# Side-chain changes in a minibinder against the ribonuclease P protein

## The starting design and its interface

The starting design was a helical minibinder of 79 residues, set against the protein component of ribonuclease P from Gammaproteobacteria. All structures were computer models, and all effects on binding were predicted from them rather than measured.

Target sequence: MERPVPGQGYGFPRSHRLVSPVEFRSVFEEAFRSSDSWLTVLARPNDRAHARLGLALSRKQIRKAVDRNRIKRLVRESFRCRQAELGAFDYVVMARTPATAVNSAVLRRALEKHWLRLTRRCSDSSSP

Starting binder sequence: MDDYDEFLDEIDELFPGDDEALREVRELVESLRGRSDLFEEAVRSFRALVRILRASGFSQEEIYAQADEFLELFLEESR

Here is the predicted structure of the unmutated complex.
């Protein structure tokens, strides 16, 4: 069995990003949610062949660009590595200020638990 | 009139006593005057965002910050 192909051709292309306000609104209106004191992750089924990711990090809450960029990179890397497992869902990730003070390994593990919870719930809700 | 005033009243209930936050949101909403389809989208999105952030345990300051950033996105889209 061939392993998933990592990397450049399957990275984080524009088609895998939520960009417009309408795309974000559709997730906000009806989504499964997984939250802790650092992160909130939303998931809504889409009608595409792959997952998409949107990041909603407030500049007023997380004022330092270095903090926002660290969180963005961590989320994008985790999303990229898990694309095949995330299904056809639109995801939105929001971070709260305490996320800036937690080390990246702990934050990454928290995010991966959110992915797992959401993919299980979305699968369960689509069965009869 | 009016739909904008109703929305601003709703915002007043969410952020009581925070005149600066209200001024910023009022300016953003006013920039959507005359653009009724975009305004309606912004209102729906704002309501959906506030609802899900409250369910997530966000404070009023956090909700304001997210909502303000999101409304600015509507302004950028309209350019």
């Amino acid at each position: 069995m061939e392993r998933p192909v990592p990397g450049q051709g399957y990275g984080f292309p524009r088609s895998h990003r939520l960009v417009s306000p309408v795309e974000f609104r559709s997730v906000f209106e009806e989504a499964f949610r997984s939250s802790d004191s650092w992160l909130t992750v939303l998931a809504r089924p889409n009608d595409r062949a792959h997952a998409r990711l949107g990041l909603a990090l407030s500049r007023k809450q997380i004022r330092k660009a270095v903090d926002r960029n660290r969180i963005k990179r961590l989320v994008r890397e985790s999303f990229r590595c898990r694309q095949a497992e995330l299904g056809a869902f639109d995801y939105v990730v929001m971070a709260r200020t305490p996320a800036t003070a937690v080390n990246s390994a702990v934050l990454r593990r928290a995010l991966e638990k959110h992915w797992l919870r959401l993919t299980r719930r979305c699968s369960d809700s689509s069965s009869p | 009139m009016d739909d904008y005033d109703e929305f601003l009243d709703e915002i007043d209930e969410l952020f009581p006593g925070d005149d600066e936050a209200l001024r910023e949101v009022r300016e953003l909403v006013e920039s959507l005057r005359g653009r009724s389809d975009l305004f309606e989208e912004a209102v729906r999105s704002f309501r959906a965002l506030v609802r899900i952030l409250r369910a997530s345990g966000f404070s009023q300051e956090e909700i304001y910050a997210q909502a303000d950033e999101f409304l600015e996105l509507f302004l950028e889209e309209s350019r």

The binder lay on the target mainly through its third and fourth helices. Helix 3 ran past target Arg25, Phe28 and Glu29 to the strand residues Leu42 and Met94. Helix 4 covered a nonpolar patch formed by target Pro21, Phe24 and Phe28, and presented acidic side chains to target Arg59, Lys60 and Arg96. Between these helices, binder Phe58 rested against target Thr40 and Arg96. Each step below altered the binder, beginning from the running best.

## The contact faces of helices 3 and 4

In step 1, incorporating p.Ile52Val was predicted to leave affinity about the same. Binder Ile52 had touched target Leu42, and the smaller valine kept that contact while also meeting target Phe28. Either branched, nonpolar side chain appeared adequate, and the starting design remained the running best.

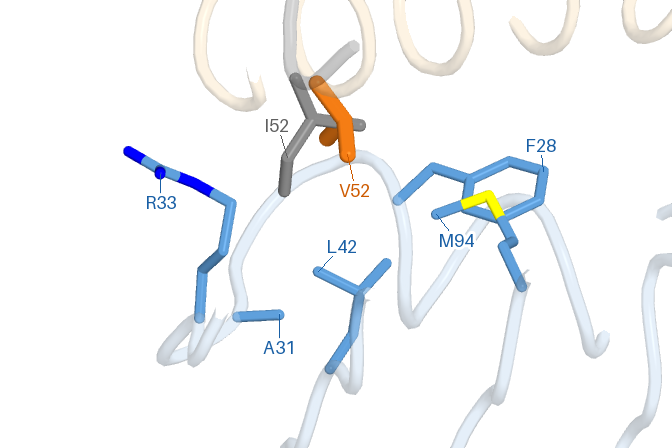
The p.Ile52Val site beside target Phe28, Arg33, Leu42 and Met94, with the old side chain gray, the new one orange and target residues blue. These views use one predicted model apiece and draw its polar contacts as dashes; the discussion ignores those that don't recur across predictions.

Step 2 introduced p.Phe70Ala, and the computed verdict was strongly destabilizing for binding. Binder Phe70 had spanned target Pro21, Phe24 and Phe28, whereas the alanine variant could not be placed reliably on the target. A methyl group probably left too much of this nonpolar patch uncovered. Phenylalanine was retained.

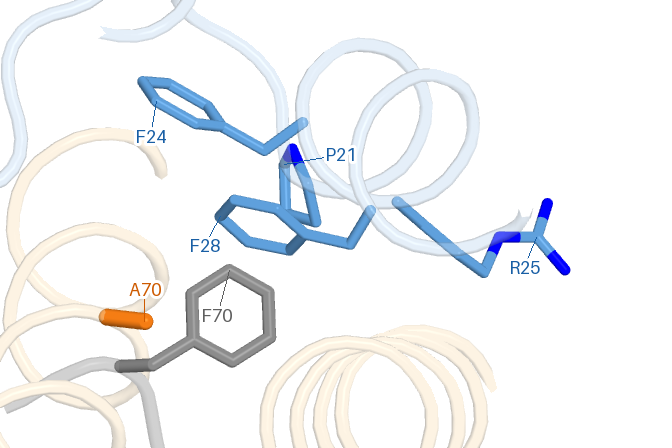
The p.Phe70Ala site with target Pro21, Phe24, Arg25 and Phe28.

After p.Glu62Lys in step 3, the binder was expected to bind far more loosely. Binder Glu62 had lain against target Gln61 and formed a salt bridge with target Arg96. No dependable arrangement emerged for the variant, plausibly because the charge reversal turned attraction to that arginine into repulsion. The change was discarded.

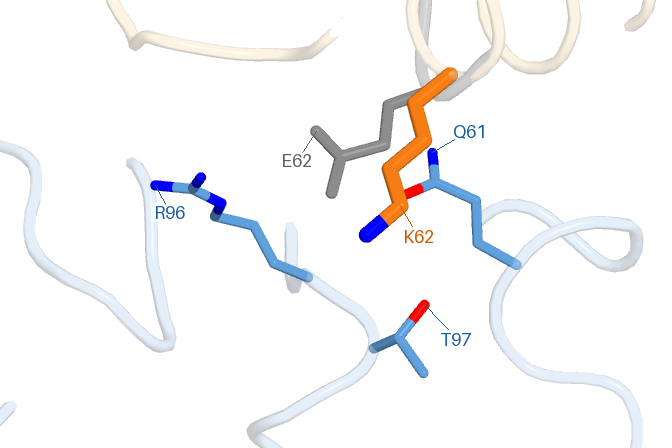
The p.Glu62Lys site with target Gln61, Arg96 and Thr97.

In step 4, incorporating p.Glu24Leu, p.Ala48Glu and p.Leu49Phe together had little effect on predicted affinity. Binder Leu24 gave up the salt bridge to target Lys60. Binder Glu48 left target Phe28 for Arg25 and sat near the like-charged Glu29, while binder Phe49 touched both Arg25 and Phe28. The binder shifted, so that its Asp18 paired with target Lys60 and its Glu41 parted from target Arg25. Gains and losses may have cancelled, and none of the changes was kept.

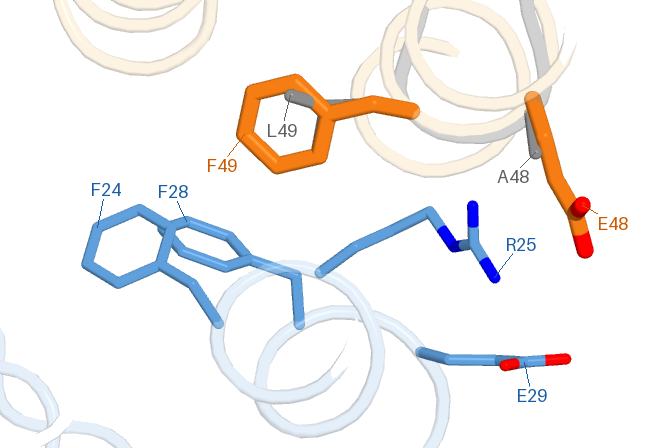
The p.Ala48Glu and p.Leu49Phe sites with target Phe24, Arg25, Phe28 and Glu29, the old binder overlaid on the new pose.

## The target helix bearing Pro21 and Arg25

Step 5 introduced p.Leu73Phe, which was computed to stabilize binding. Binder Leu73 had contacted target Pro21 and Phe24, and the phenylalanine extended this to Ser20. The broader ring probably covered the patch more fully. Elsewhere, binder Ser56 gained a hydrogen bond to target Ser35, although binder Glu69 lost its salt bridge to target Arg59. This variant became the running best.

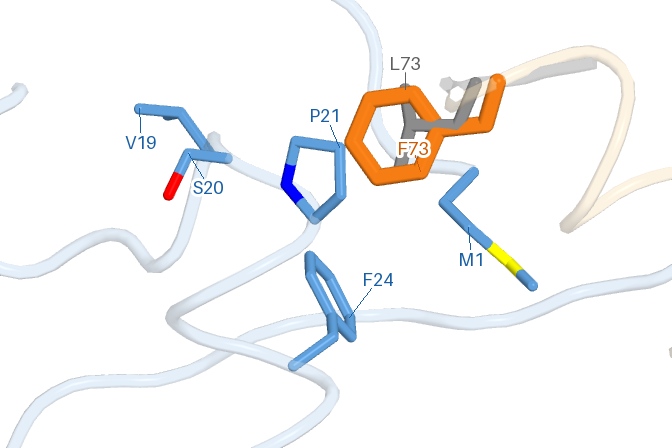
The p.Leu73Phe site with target Val19, Ser20, Pro21 and Phe24.

After p.Ser45Arg in step 6, the modelled binding was much weaker. The small binder Ser45 had sat directly against target Arg25, and the variant had no trustworthy placement. An arginine here would be likely to crowd that side chain and repel its positive charge, though the effects of size and charge were not separated. Serine stayed.

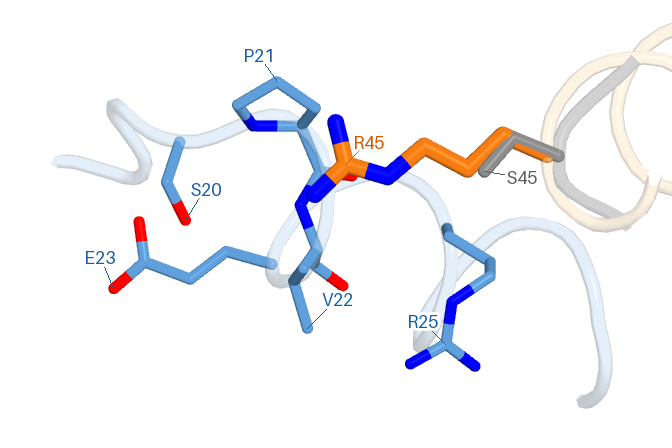
The p.Ser45Arg site with target Pro21, Val22 and Arg25, the variant overlaid on the earlier design's pose.

In step 7, incorporating p.Phe70Val was predicted to reduce affinity sharply. Binder Val70 still touched target Phe28 but no longer reached Pro21 or Phe24, and new contacts from binder Leu49 and Gln66 to target Met94 evidently did not compensate. Together with the alanine result, this suggested that the position needed the reach of a large side chain as well as nonpolar character. The change was rejected.

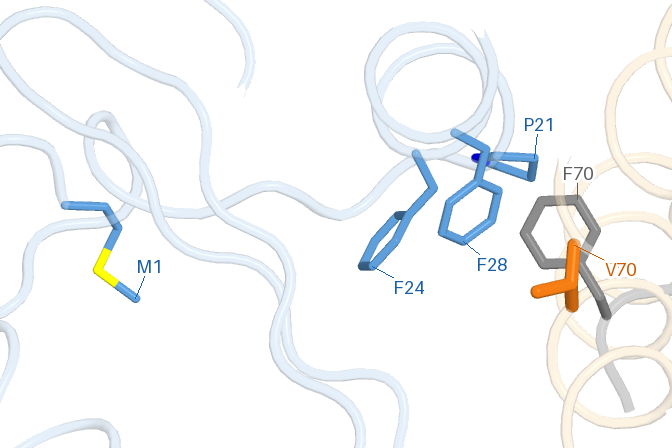
The p.Phe70Val site with target Pro21, Phe24 and Phe28.

For p.Phe74Ile in step 8, the computed verdict was stabilizing for binding. Both side chains rested on target Pro21, so the contacts did not explain the gain. Isoleucine may simply have fitted better against the proline ring. The change was carried forward alongside p.Leu73Phe.

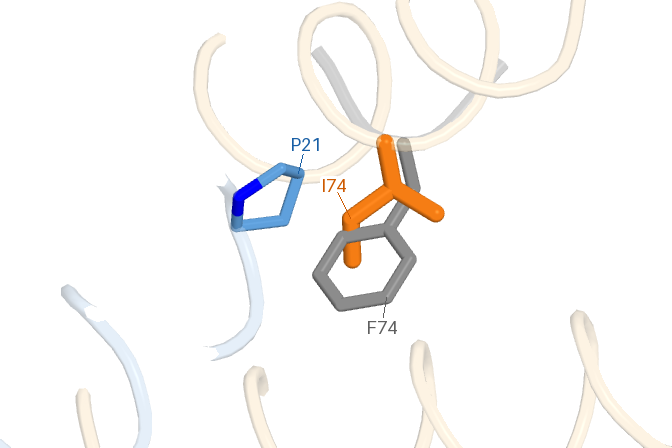
The p.Phe74Ile site with target Pro21.

## The target's Lys60 loop and Arg33 strand

After p.Asp68Tyr in step 9, the binder was expected to bind much as before. Binder Asp68 had formed a salt bridge with target Lys60, whereas tyrosine lay against the lysine. Binder Glu69 and Glu72 gained salt bridges to target Arg59, but Glu69 lost hydrogen bonds to the same loop. The exchange appeared roughly even, and the running best stood.

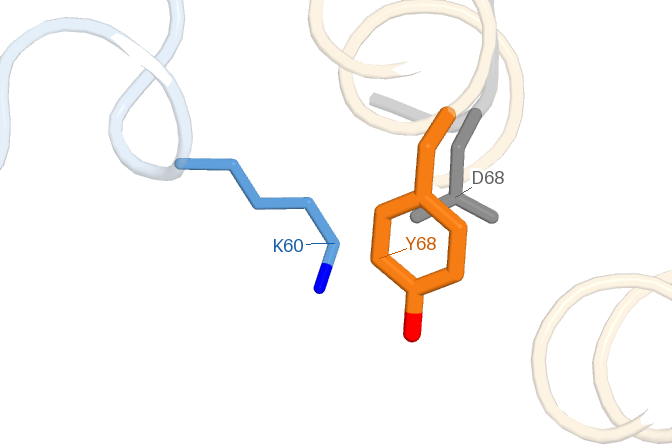
The p.Asp68Tyr site with target Lys60.

In step 10, incorporating p.Ala55Gln did not appreciably alter predicted affinity. Binder Ala55 had only grazed target Arg33, and Gln55 made a backbone hydrogen bond to it. Such a bond may add little where water can serve as an alternative partner. Nearby, binder Phe58 traded contact with target Thr40 for Ala95. The change was not adopted.

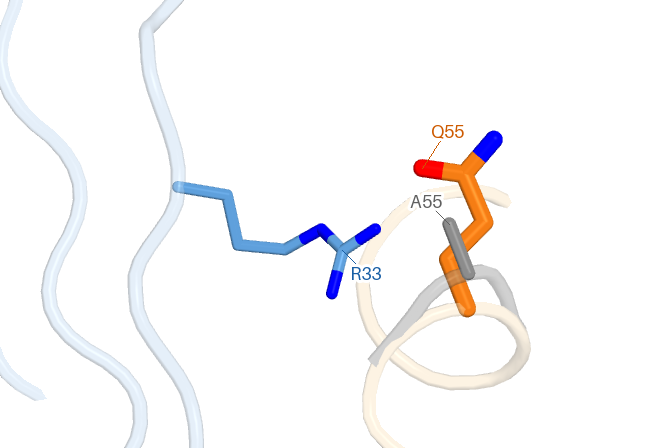
The p.Ala55Gln site with target Arg33.

Step 11 introduced p.Asp68Leu, which was computed to be neutral for binding. Like tyrosine, leucine replaced the salt bridge to target Lys60 with a packing contact. Lysine offers a hydrocarbon stem as well as a charged tip, which may explain why acidic, aromatic and aliphatic partners fared alike. The running best kept its aspartate.

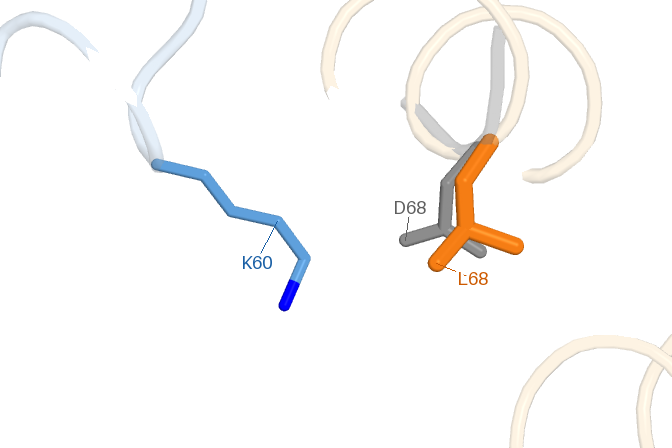
The p.Asp68Leu site with target Lys60.

## The binder's connecting loop and flanking helices

After p.Ile52Val, p.Phe58Trp and p.Glu77Ala in step 12, the binder was predicted to bind about as tightly as before. Binder Trp58 preserved the contacts with target Thr40 and Arg96, added Met94 and Ala95, and formed a hydrogen bond to Thr40. Binder Val52 touched target Arg33 as well as Leu42, and binder Ala77 still met target Pro21. Binder Glu69 exchanged hydrogen bonds for a salt bridge to target Arg59. The wider contact brought no net gain in this combination, which was set aside.

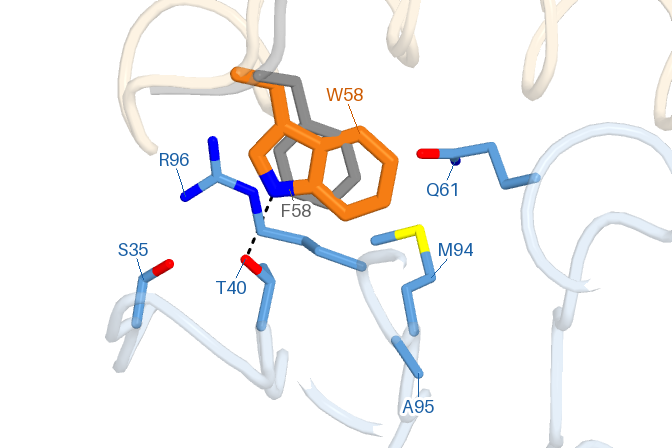
The p.Phe58Trp site with target Thr40, Met94, Ala95 and Arg96.

In step 13, incorporating p.Ile74Lys greatly reduced predicted affinity. Binder Ile74 had leaned on target Pro21, and the position of the lysine variant on the target was uncertain. Proline offers no partner for a charged amine, so shielding the lysine from water would probably have been costly. Isoleucine was retained.

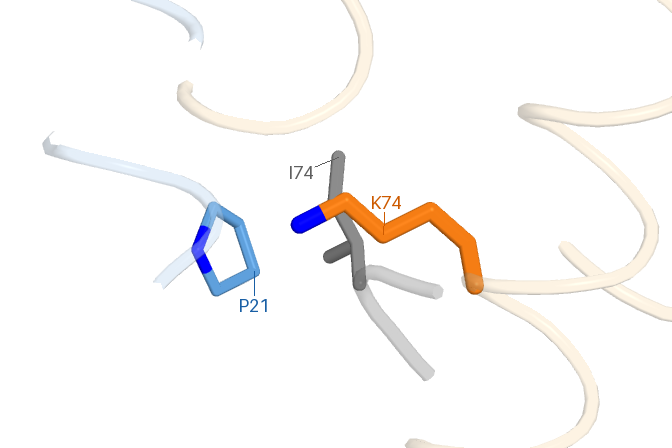
The p.Ile74Lys site with target Pro21, the variant overlaid on the earlier design's pose.

Step 14 combined p.Ile52Val, p.Phe58Trp and p.Asp68Tyr, and the computed verdict was stabilizing for binding. Binder Trp58 again reached target Met94 and Ala95 and hydrogen-bonded to Thr40, consistent with its larger ring and its NH donor. Binder Val52 added target Arg33, and binder Tyr68 replaced the salt bridge to target Lys60 with packing. Binder Glu69 paired with target Arg59 at the expense of other loop contacts.

Valine and tyrosine had each been neutral alone, and tryptophan had appeared only in the neutral set containing p.Glu77Ala. Small gains may have added up, or keeping binder Glu77 may have mattered, but no single change could be credited. All three entered the running best.

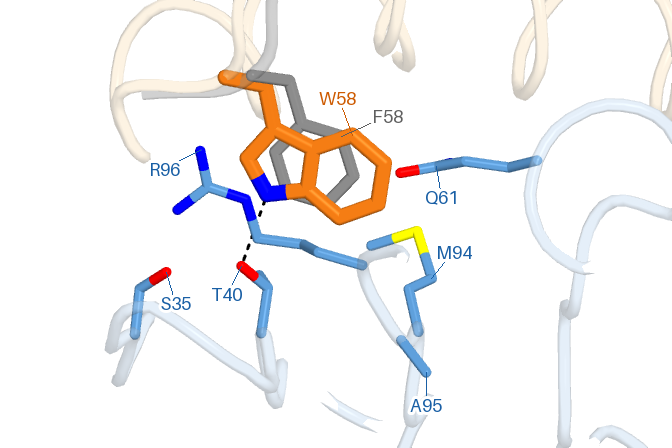
The p.Phe58Trp site with target Ser35, Thr40, Gln61, Met94, Ala95 and Arg96.

## The ends of helix 3

After p.Ala55Arg in step 15, the expected binding was essentially unchanged. Binder Ala55 had by then settled against target Arg33, and arginine kept that contact while adding a backbone hydrogen bond. As with glutamine, the added bond brought no evident benefit, suggesting a permissive site at the rim of the interface. Alanine stayed.

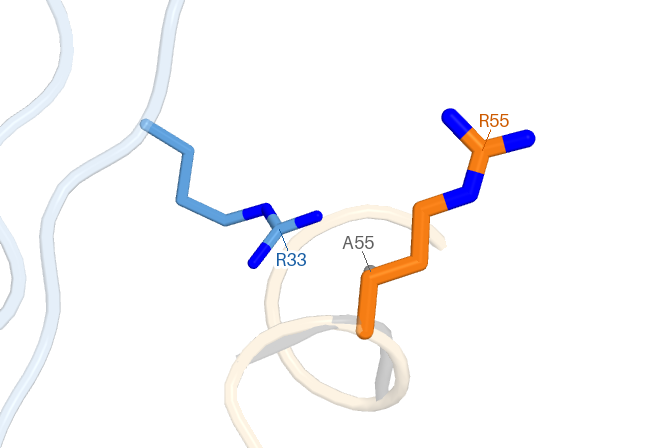
The p.Ala55Arg site with target Arg33.

In step 16, incorporating p.Ser36Asp left predicted affinity about the same. Neither side chain made lasting contact with the target, which probably explained the tolerance. Binder Gln66 gained a hydrogen bond to target Gln61, and binder Trp58 lost touch with target Ala95. The change was not carried forward.

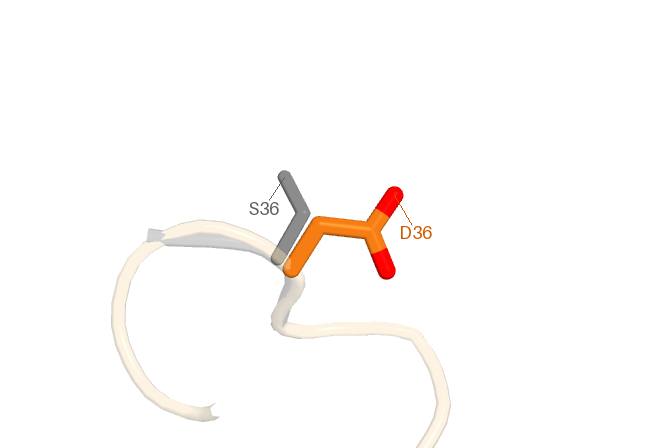
The p.Ser36Asp site, with no target residue near enough to be drawn.

## The resulting design and the target's preferences

The best design overall came from step 14 and carried p.Ile52Val, p.Phe58Trp, p.Asp68Tyr, p.Leu73Phe and p.Phe74Ile. It was predicted to bind far better than the starting design, and its interface was modelled with confidence.

Final binder sequence: MDDYDEFLDEIDELFPGDDEALREVRELVESLRGRSDLFEEAVRSFRALVRVLRASGWSQEEIYAQAYEFLEFILEESR

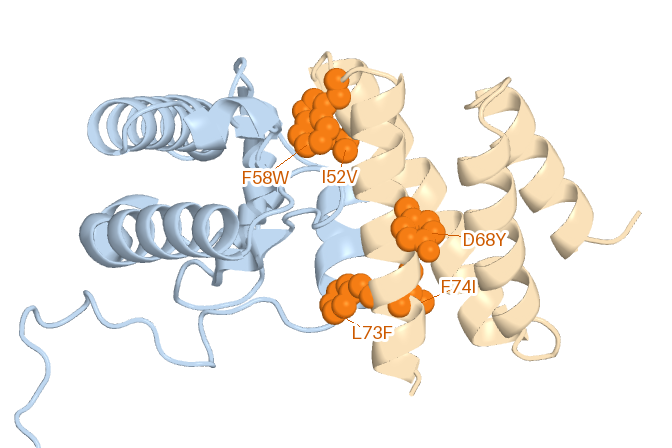
The whole final complex, with the target pale blue, the binder pale orange and side chains that differ from the start shown as orange spheres.

The predictions favored a broad nonpolar face on binder helix 4 over target Pro21, Phe24 and Phe28. Of the residues tried, phenylalanine served best at binder positions 70 and 73, and isoleucine at 74. Around this core, they favored an acidic residue at binder position 62, opposite target Arg96, and a small, uncharged serine at 45, against target Arg25. Binder Trp58, lying across target Thr40 and Met94, was favored in combination with binder Val52 and Tyr68. Binder positions 36, 52, 55 and 68 tolerated the single changes tried, and an added hydrogen bond was not in itself a sign of improvement.

The changes to avoid, according to the predictions, were shrinking binder Phe70, placing lysine at position 74 on the nonpolar face, and setting a positive charge at position 45 or 62 against the target's arginines.